Target, regulatory protein RecX from Bacteroidota: MQGRKTYTVEEAQLALESYCSYQDRSHKEVEEKLRKMNMIPAACEVIIQHLIQENYLNETRFAQSFARGKFRIKNWGRQRITRELKLRGISSYNIKLALKEISETEYQETFNVLAEKRWDQLKRESSLQRRRQKFLNYMQYRGWENGLIFQKLDELSR

Starting minibinder: GLTKEEQKAEYIEKLLFLLEDDVKDAKGYGREDMAELAKELIKIIKEKNDPDLAIKVVKKALAEAEAAGNNPNMVRFAKPLLRLAKLYKKAN

Modelled complex:
Amino acid sequence: MQGRKTYTVEEAQLALESYCSYQDRSHKEVEEKLRKMNMIPAACEVIIQHLIQENYLNETRFAQSFARGKFRIKNWGRQRITRELKLRGISSYNIKLALKEISETEYQETFNVLAEKRWDQLKRESSLQRRRQKFLNYMQYRGWENGLIFQKLDELSR
Amino acid sequence: GLTKEEQKAEYIEKLLFLLEDDVKDAKGYGREDMAELAKELIKIIKEKNDPDLAIKVVKKALAEAEAAGNNPNMVRFAKPLLRLAKLYKKAN
């Protein structure tokens, strides 16, 4: 009873189906879960194929959910969403599809709200130069495009 | 080796282990609806030992999620639980 629990393929399939149901998963997340369960490579292949065939594991759906969630909840811009999806092994094709989930209208509206809120939060900065630099760093870190940021800085600094 | 009763008990403990993981993991991802279904199944197995009730409870949850049409992850979650409940019945 001490040491690692062993799983049959059937038990691992049940576990992974549930794991994928709590939220959409990347292929890397599923591989890591199976590795932690000590499944040999041949069993991993069988289980992963099953999860794909039964639509528990879907790279496009994961990428779309990720992009939408990070945009809405964390206010990440497209550049950060792209970098984070690449780190998770998502294909360029599926990253493109994921970014389409964010309309240009939504993107611009969220940017403007975030930018105006952040600029106001910095209103007590000691100098305009410091205020501009902190705003730039904040928006760049979240992955917003420099063109949007500098145009907005010009507007807000008037 | 293990007797038939010992093999059955060991298998049911493995099913309970999977369900207990479901409770913990579902809670960790904010899915209290999934956690509550898994908890109810654990209670039925441990306290009532009633395979038919286990299947009935999960079938009801699955049907409700399908009828609502707005919770596809609950539908995906309920299906392996229904298979688990059927495995529990088969073991008895």

All structures and binding outcomes here are computed predictions, with no experimental measurements behind them.

## Mutant 1: D25W

The starting design, the first template, is altered by D25W in helix 1, where the aspartate rests against target Y22. Its predicted grip stays about the same. Tryptophan meets the same tyrosine without finding another partner, and is not kept.

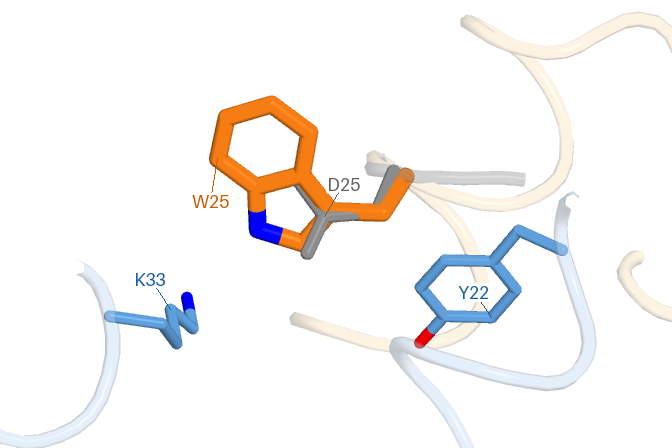
D25W near target Y22 and K33, with the old side chain gray, the new one orange and target residues blue. Each close-up shows one of several predicted models, with close polar atoms joined by dashes; the discussion ignores those that don't recur across predictions.

## Mutant 2: K14Y

K14Y replaces a helix 1 lysine that only grazes target K5 and E11. The mutant is dropped, as it is predicted to bind worse. Tyrosine lies against target K5, Y7 and E11, but binder L18, D22 and M34 lose their respective contacts with target E11, S18 and Y22. Accommodating the ring may unsettle the wider interface.

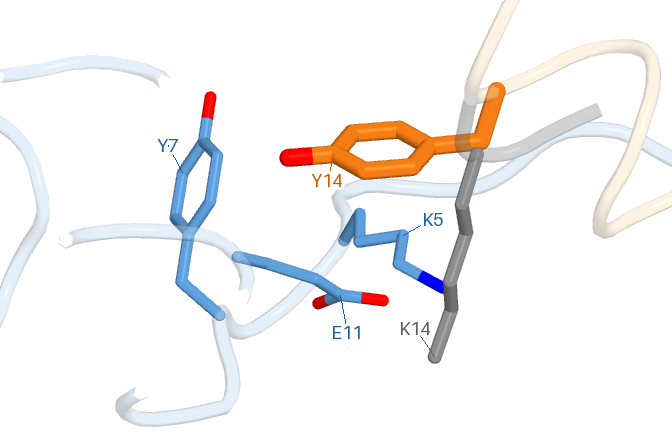
K14Y with target K5, Y7 and E11.

## Mutant 3: R76Y

R76Y changes a helix 4 arginine that leans on target Y56, shares a backbone hydrogen bond with it and sits near the like-charged target R61. Computed against the template, the outcome is negative for binding. Tyrosine keeps the Y56 contacts and hydrogen-bonds to target N55, but contacts around target S21 rearrange and binder L18 leaves target E11. These shifts may outweigh any relief from charge repulsion.

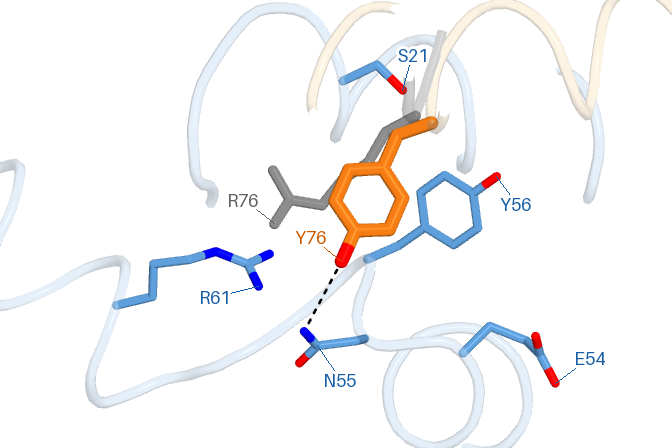
R76Y among target S21, N55, Y56 and R61.

## Mutant 4: K14R

K14R puts arginine in place of the lysine that skims target K5 and E11. This mutant is expected to bind far more strongly than the template, and replaces it. Arginine forms a salt bridge with target E11 and a hydrogen bond to the backbone of target T6. Its long reach and branched guanidinium group probably secure both partners in a way that lysine and tyrosine do not.

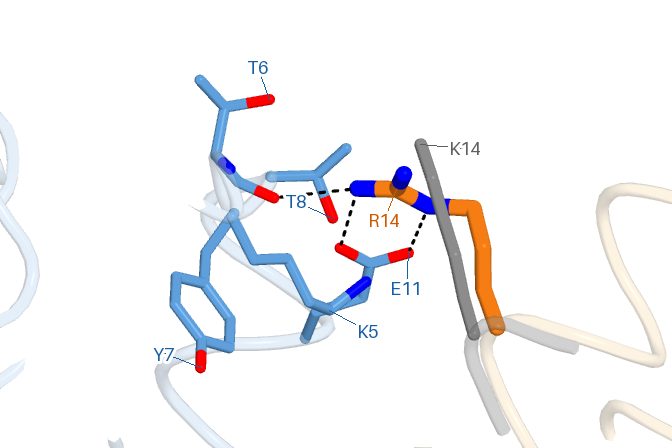
K14R with target K5, T6 and E11.

## Mutant 5: N73A

N73A trims a helix 4 asparagine that sits against target S21. The modelled effect on binding is neutral, so the template stands. Alanine hardly reaches S21, while binder R76 gains a salt bridge with target D24, possibly offsetting the loss.

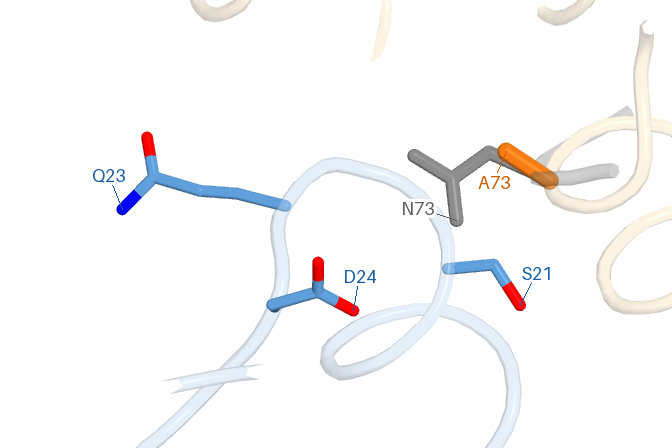
N73A beside target S21, Q23 and D24.

## Mutant 6: K24S

The binder is altered by K24S in helix 1, where the lysine has only faint contact with target Q2. Its predicted grip loosens, and K24 stays. Serine has no lasting contact with the target, but so small a change in contacts does not explain the result.

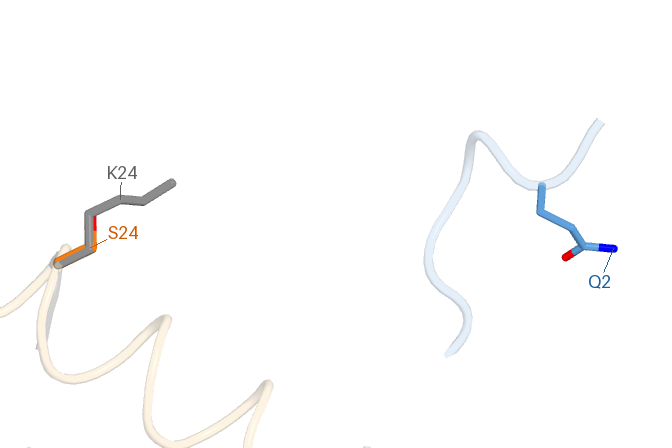
K24S near target Q2.

## Mutant 7: F77R

F77R removes a helix 4 ring nestled against target S18, S21 and Y22, at a position with a backbone hydrogen bond to S21. The mutant is dropped, with far worse predicted binding. Arginine retains only the Y22 contact, and binder N73 loses its packing with target S21. New salt bridges from binder D21 and D25 to target K33 apparently cannot make up for the ring's close fit.

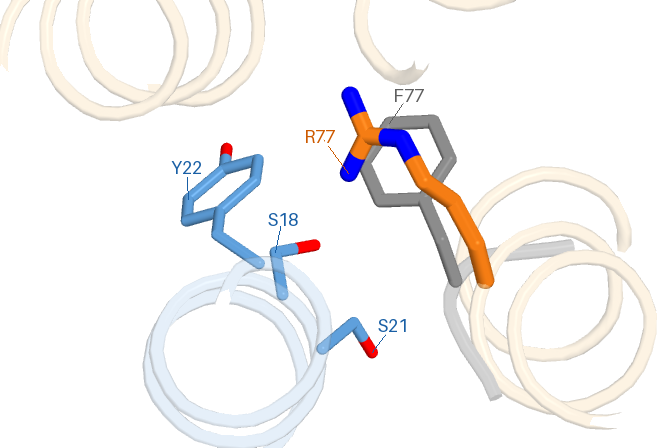
F77R with target S18, S21 and Y22.

## Mutant 8: D22T

D22T replaces a helix 1 aspartate that hydrogen-bonds to target S18 and Y22. The computed comparison with the template is flat for binding, and D22 stays. Threonine trades those bonds for a backbone hydrogen bond with Y22, which may compensate, while binder L18 slips off target L14.

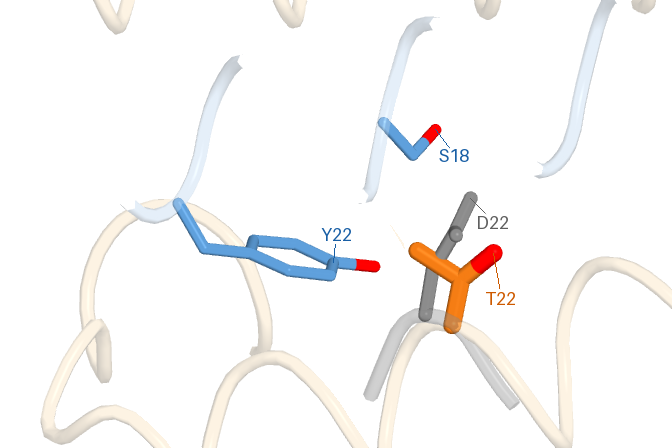
D22T beside target S18 and Y22.

## Mutant 9: P80K

P80K exchanges a helix 4 proline that rests on target E17. The mutant is predicted to bind more strongly and becomes the template, carrying K14R with it. Lysine lies along target L14 and E17, hydrogen-bonds to target S18 and the L14 backbone, and has a backbone hydrogen bond with target Y56. Binder Y11 also reaches target E10, and binder D22 adds a backbone hydrogen bond with target Y22. The long chain and polar tip probably suit this mixed surface, and removing proline may also steady the helix.

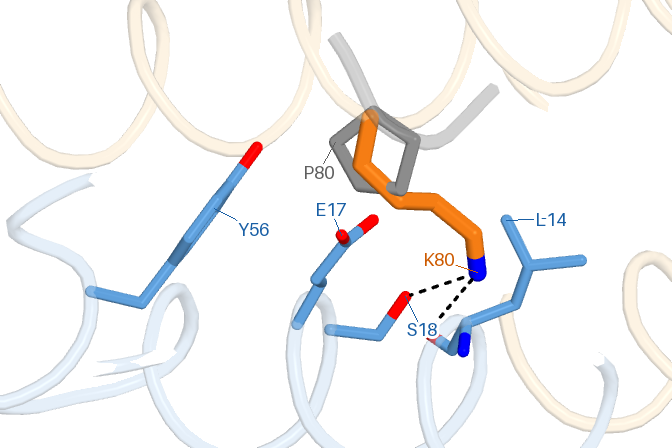
P80K among target L14, E17, S18 and Y56.

## Mutant 10: L18D

L18D puts a charge in helix 1 where leucine contacts target E11 and L14. The modelled effect on binding is detrimental. Aspartate only brushes target L14 and A15, and binder D22 loses its backbone hydrogen bond with target Y22. A short carboxylate likely sacrifices hydrophobic contact and may be repelled by target E11.

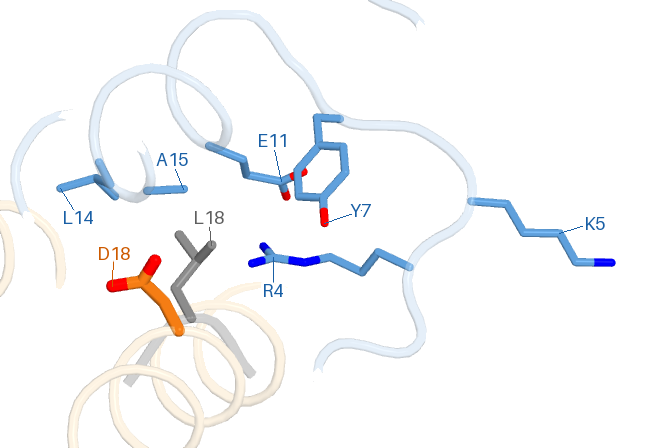
L18D with target E11, L14 and A15.

## Mutant 11: R31Y

The binder is altered by R31Y, at a loop arginine with no persistent target partner. Its predicted grip is essentially unchanged, and R31 stays. Tyrosine touches target Y22 and hydrogen-bonds to its backbone, but binder Y29 and F77 lose packing with target Q23 and S18, respectively. The gains and losses may cancel.

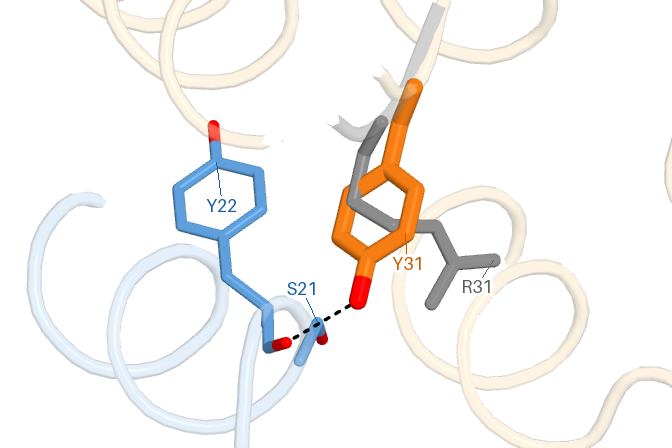
R31Y near target S21 and Y22.

## Mutant 12: R76T

R76T removes an arginine that now forms a salt bridge with target D24, while still engaging target Y56 near target R61. Predicted to bind worse, the mutant is dropped. Threonine keeps the Y56 contacts and hydrogen-bonds to target S21, but loses the salt bridge. That bridge may not be the whole reason, since R76Y also falls behind a template that lacks it. Both substitutions bring binder N73 into a hydrogen bond with the target S21 backbone, suggesting a shift in how the helix sits.

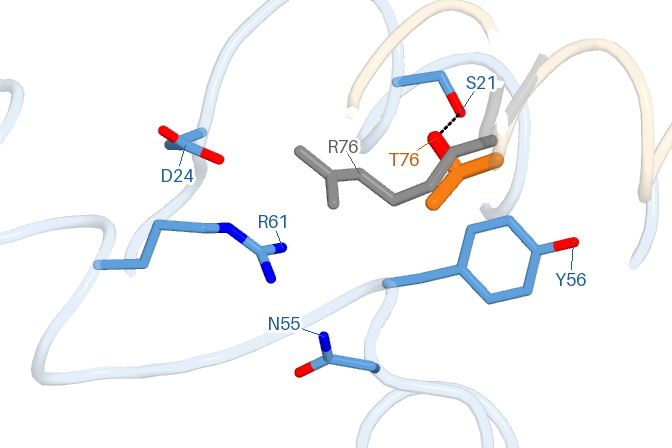
R76T among target S21, D24, Y56 and R61.

## Mutant 13: F17E

F17E replaces a helix 1 phenylalanine that touches target K5 in the starting design but has no stable partner in the current template. Computed against that template, the outcome is flat, and F17 stays. Glutamate scarcely reaches K5, suggesting that the position is too peripheral for useful charge pairing.

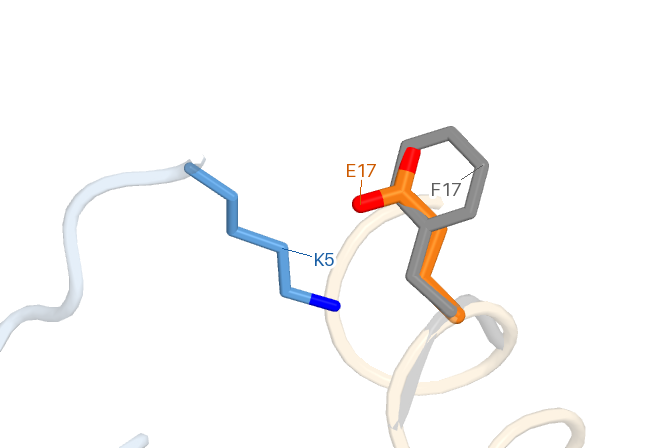
F17E near target K5.

## Mutant 14: A26V

A26V enlarges a helix 1 alanine lying against target Y22. Binding is expected to be on par with the template, which is retained. Valine still meets Y22, but binder D22 loses its backbone hydrogen bond with that tyrosine and binder F77 its packing there. The added bulk seems only to redistribute contact.

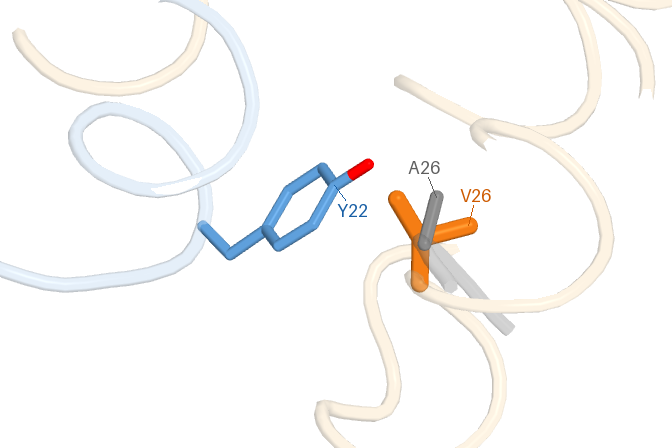
A26V beside target Y22.

## Mutant 15: F77T

F77T puts a small polar residue in place of the ring that spans target S18, S21 and Y22. The predicted effect on binding is strongly detrimental. Threonine makes only glancing contact with S21 and Y22 and loses the backbone hydrogen bond, though binder R31, K80 and L87 gain contacts. Together with F77R, this suggests that the site needs a broad nonpolar face.

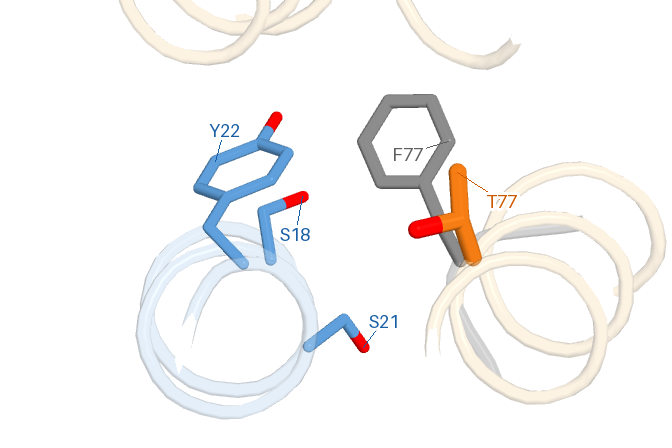
F77T with target S18, S21 and Y22.

## Mutant 16: L87F

The binder is altered by L87F in helix 4, where leucine touches target E10. Its modelled grip holds about level, and L87 stays. Phenylalanine reaches target E10 and L14, and binder L84 also meets L14. This may add little because binder L18, K80 and R83 already cover that leucine.

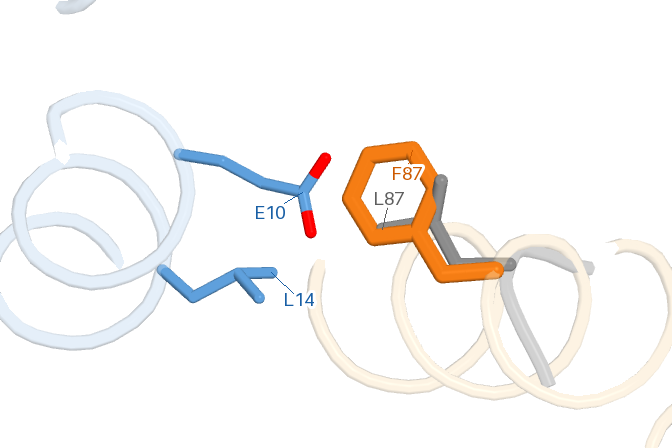
L87F near target E10 and L14.

## Mutant 17: D25E

D25E lengthens the helix 1 acid resting on target Y22. The prediction shows no real gain or loss in binding, so the template stands. Glutamate keeps the same contact, as tryptophan does, suggesting little preference for size or charge here.

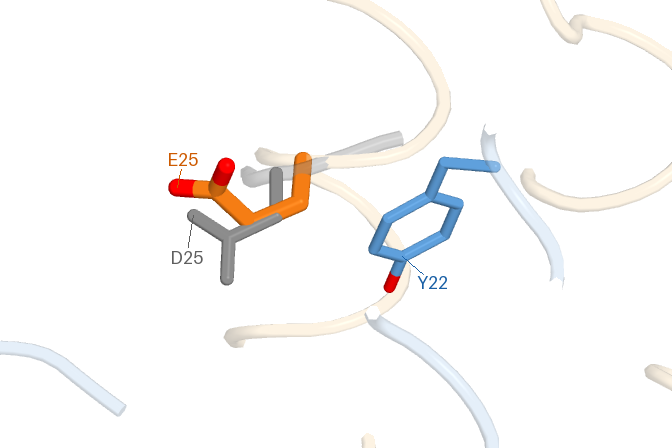
D25E beside target Y22.

## Final design

The best design is K14R+P80K, which has a confidently modelled interface and is predicted to bind far better than the start.

Final sequence: GLTKEEQKAEYIERLLFLLEDDVKDAKGYGREDMAELAKELIKIIKEKNDPDLAIKVVKKALAEAEAAGNNPNMVRFAKKLLRLAKLYKKAN

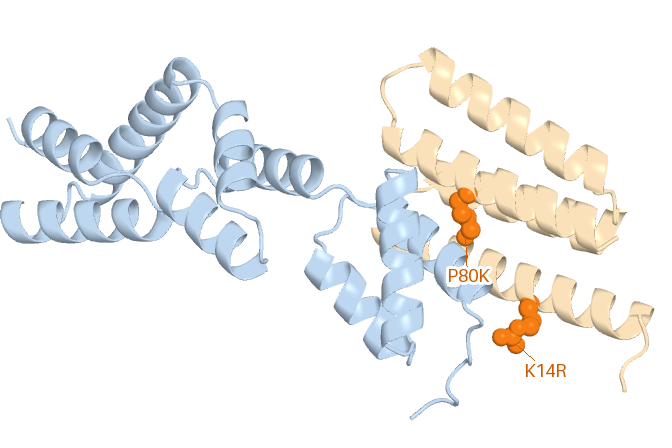
The whole final complex, with the target pale blue, the binder pale orange and the side chains changed by K14R+P80K as orange spheres.

## What the target wants

The predictions favor an interface carried mainly by binder helices 1 and 4. On helix 1, they favor arginine at 14 to link target E11 with the T6 backbone, and hydrophobic leucine at 18 against target E11 and L14. On helix 4, they favor phenylalanine at 77 across target S18, S21 and Y22, arginine at 76 by target D24 and Y56, and lysine at 80 along target L14, E17 and S18. Binder D22, D25, A26, Y29 and M34 complete the surface around target Y22.

The changes to avoid, by these predictions, are above all arginine or threonine at binder position 77, then tyrosine at 14, aspartate at 18, tyrosine or threonine at 76 and, for unclear reasons, serine at 24. Positions 17, 22, 25, 26, 31, 73 and 87 tolerate the substitutions tried without benefit. The predicted gains come from long, positively charged side chains that reach specific polar partners while the packing of binder F77 stays intact.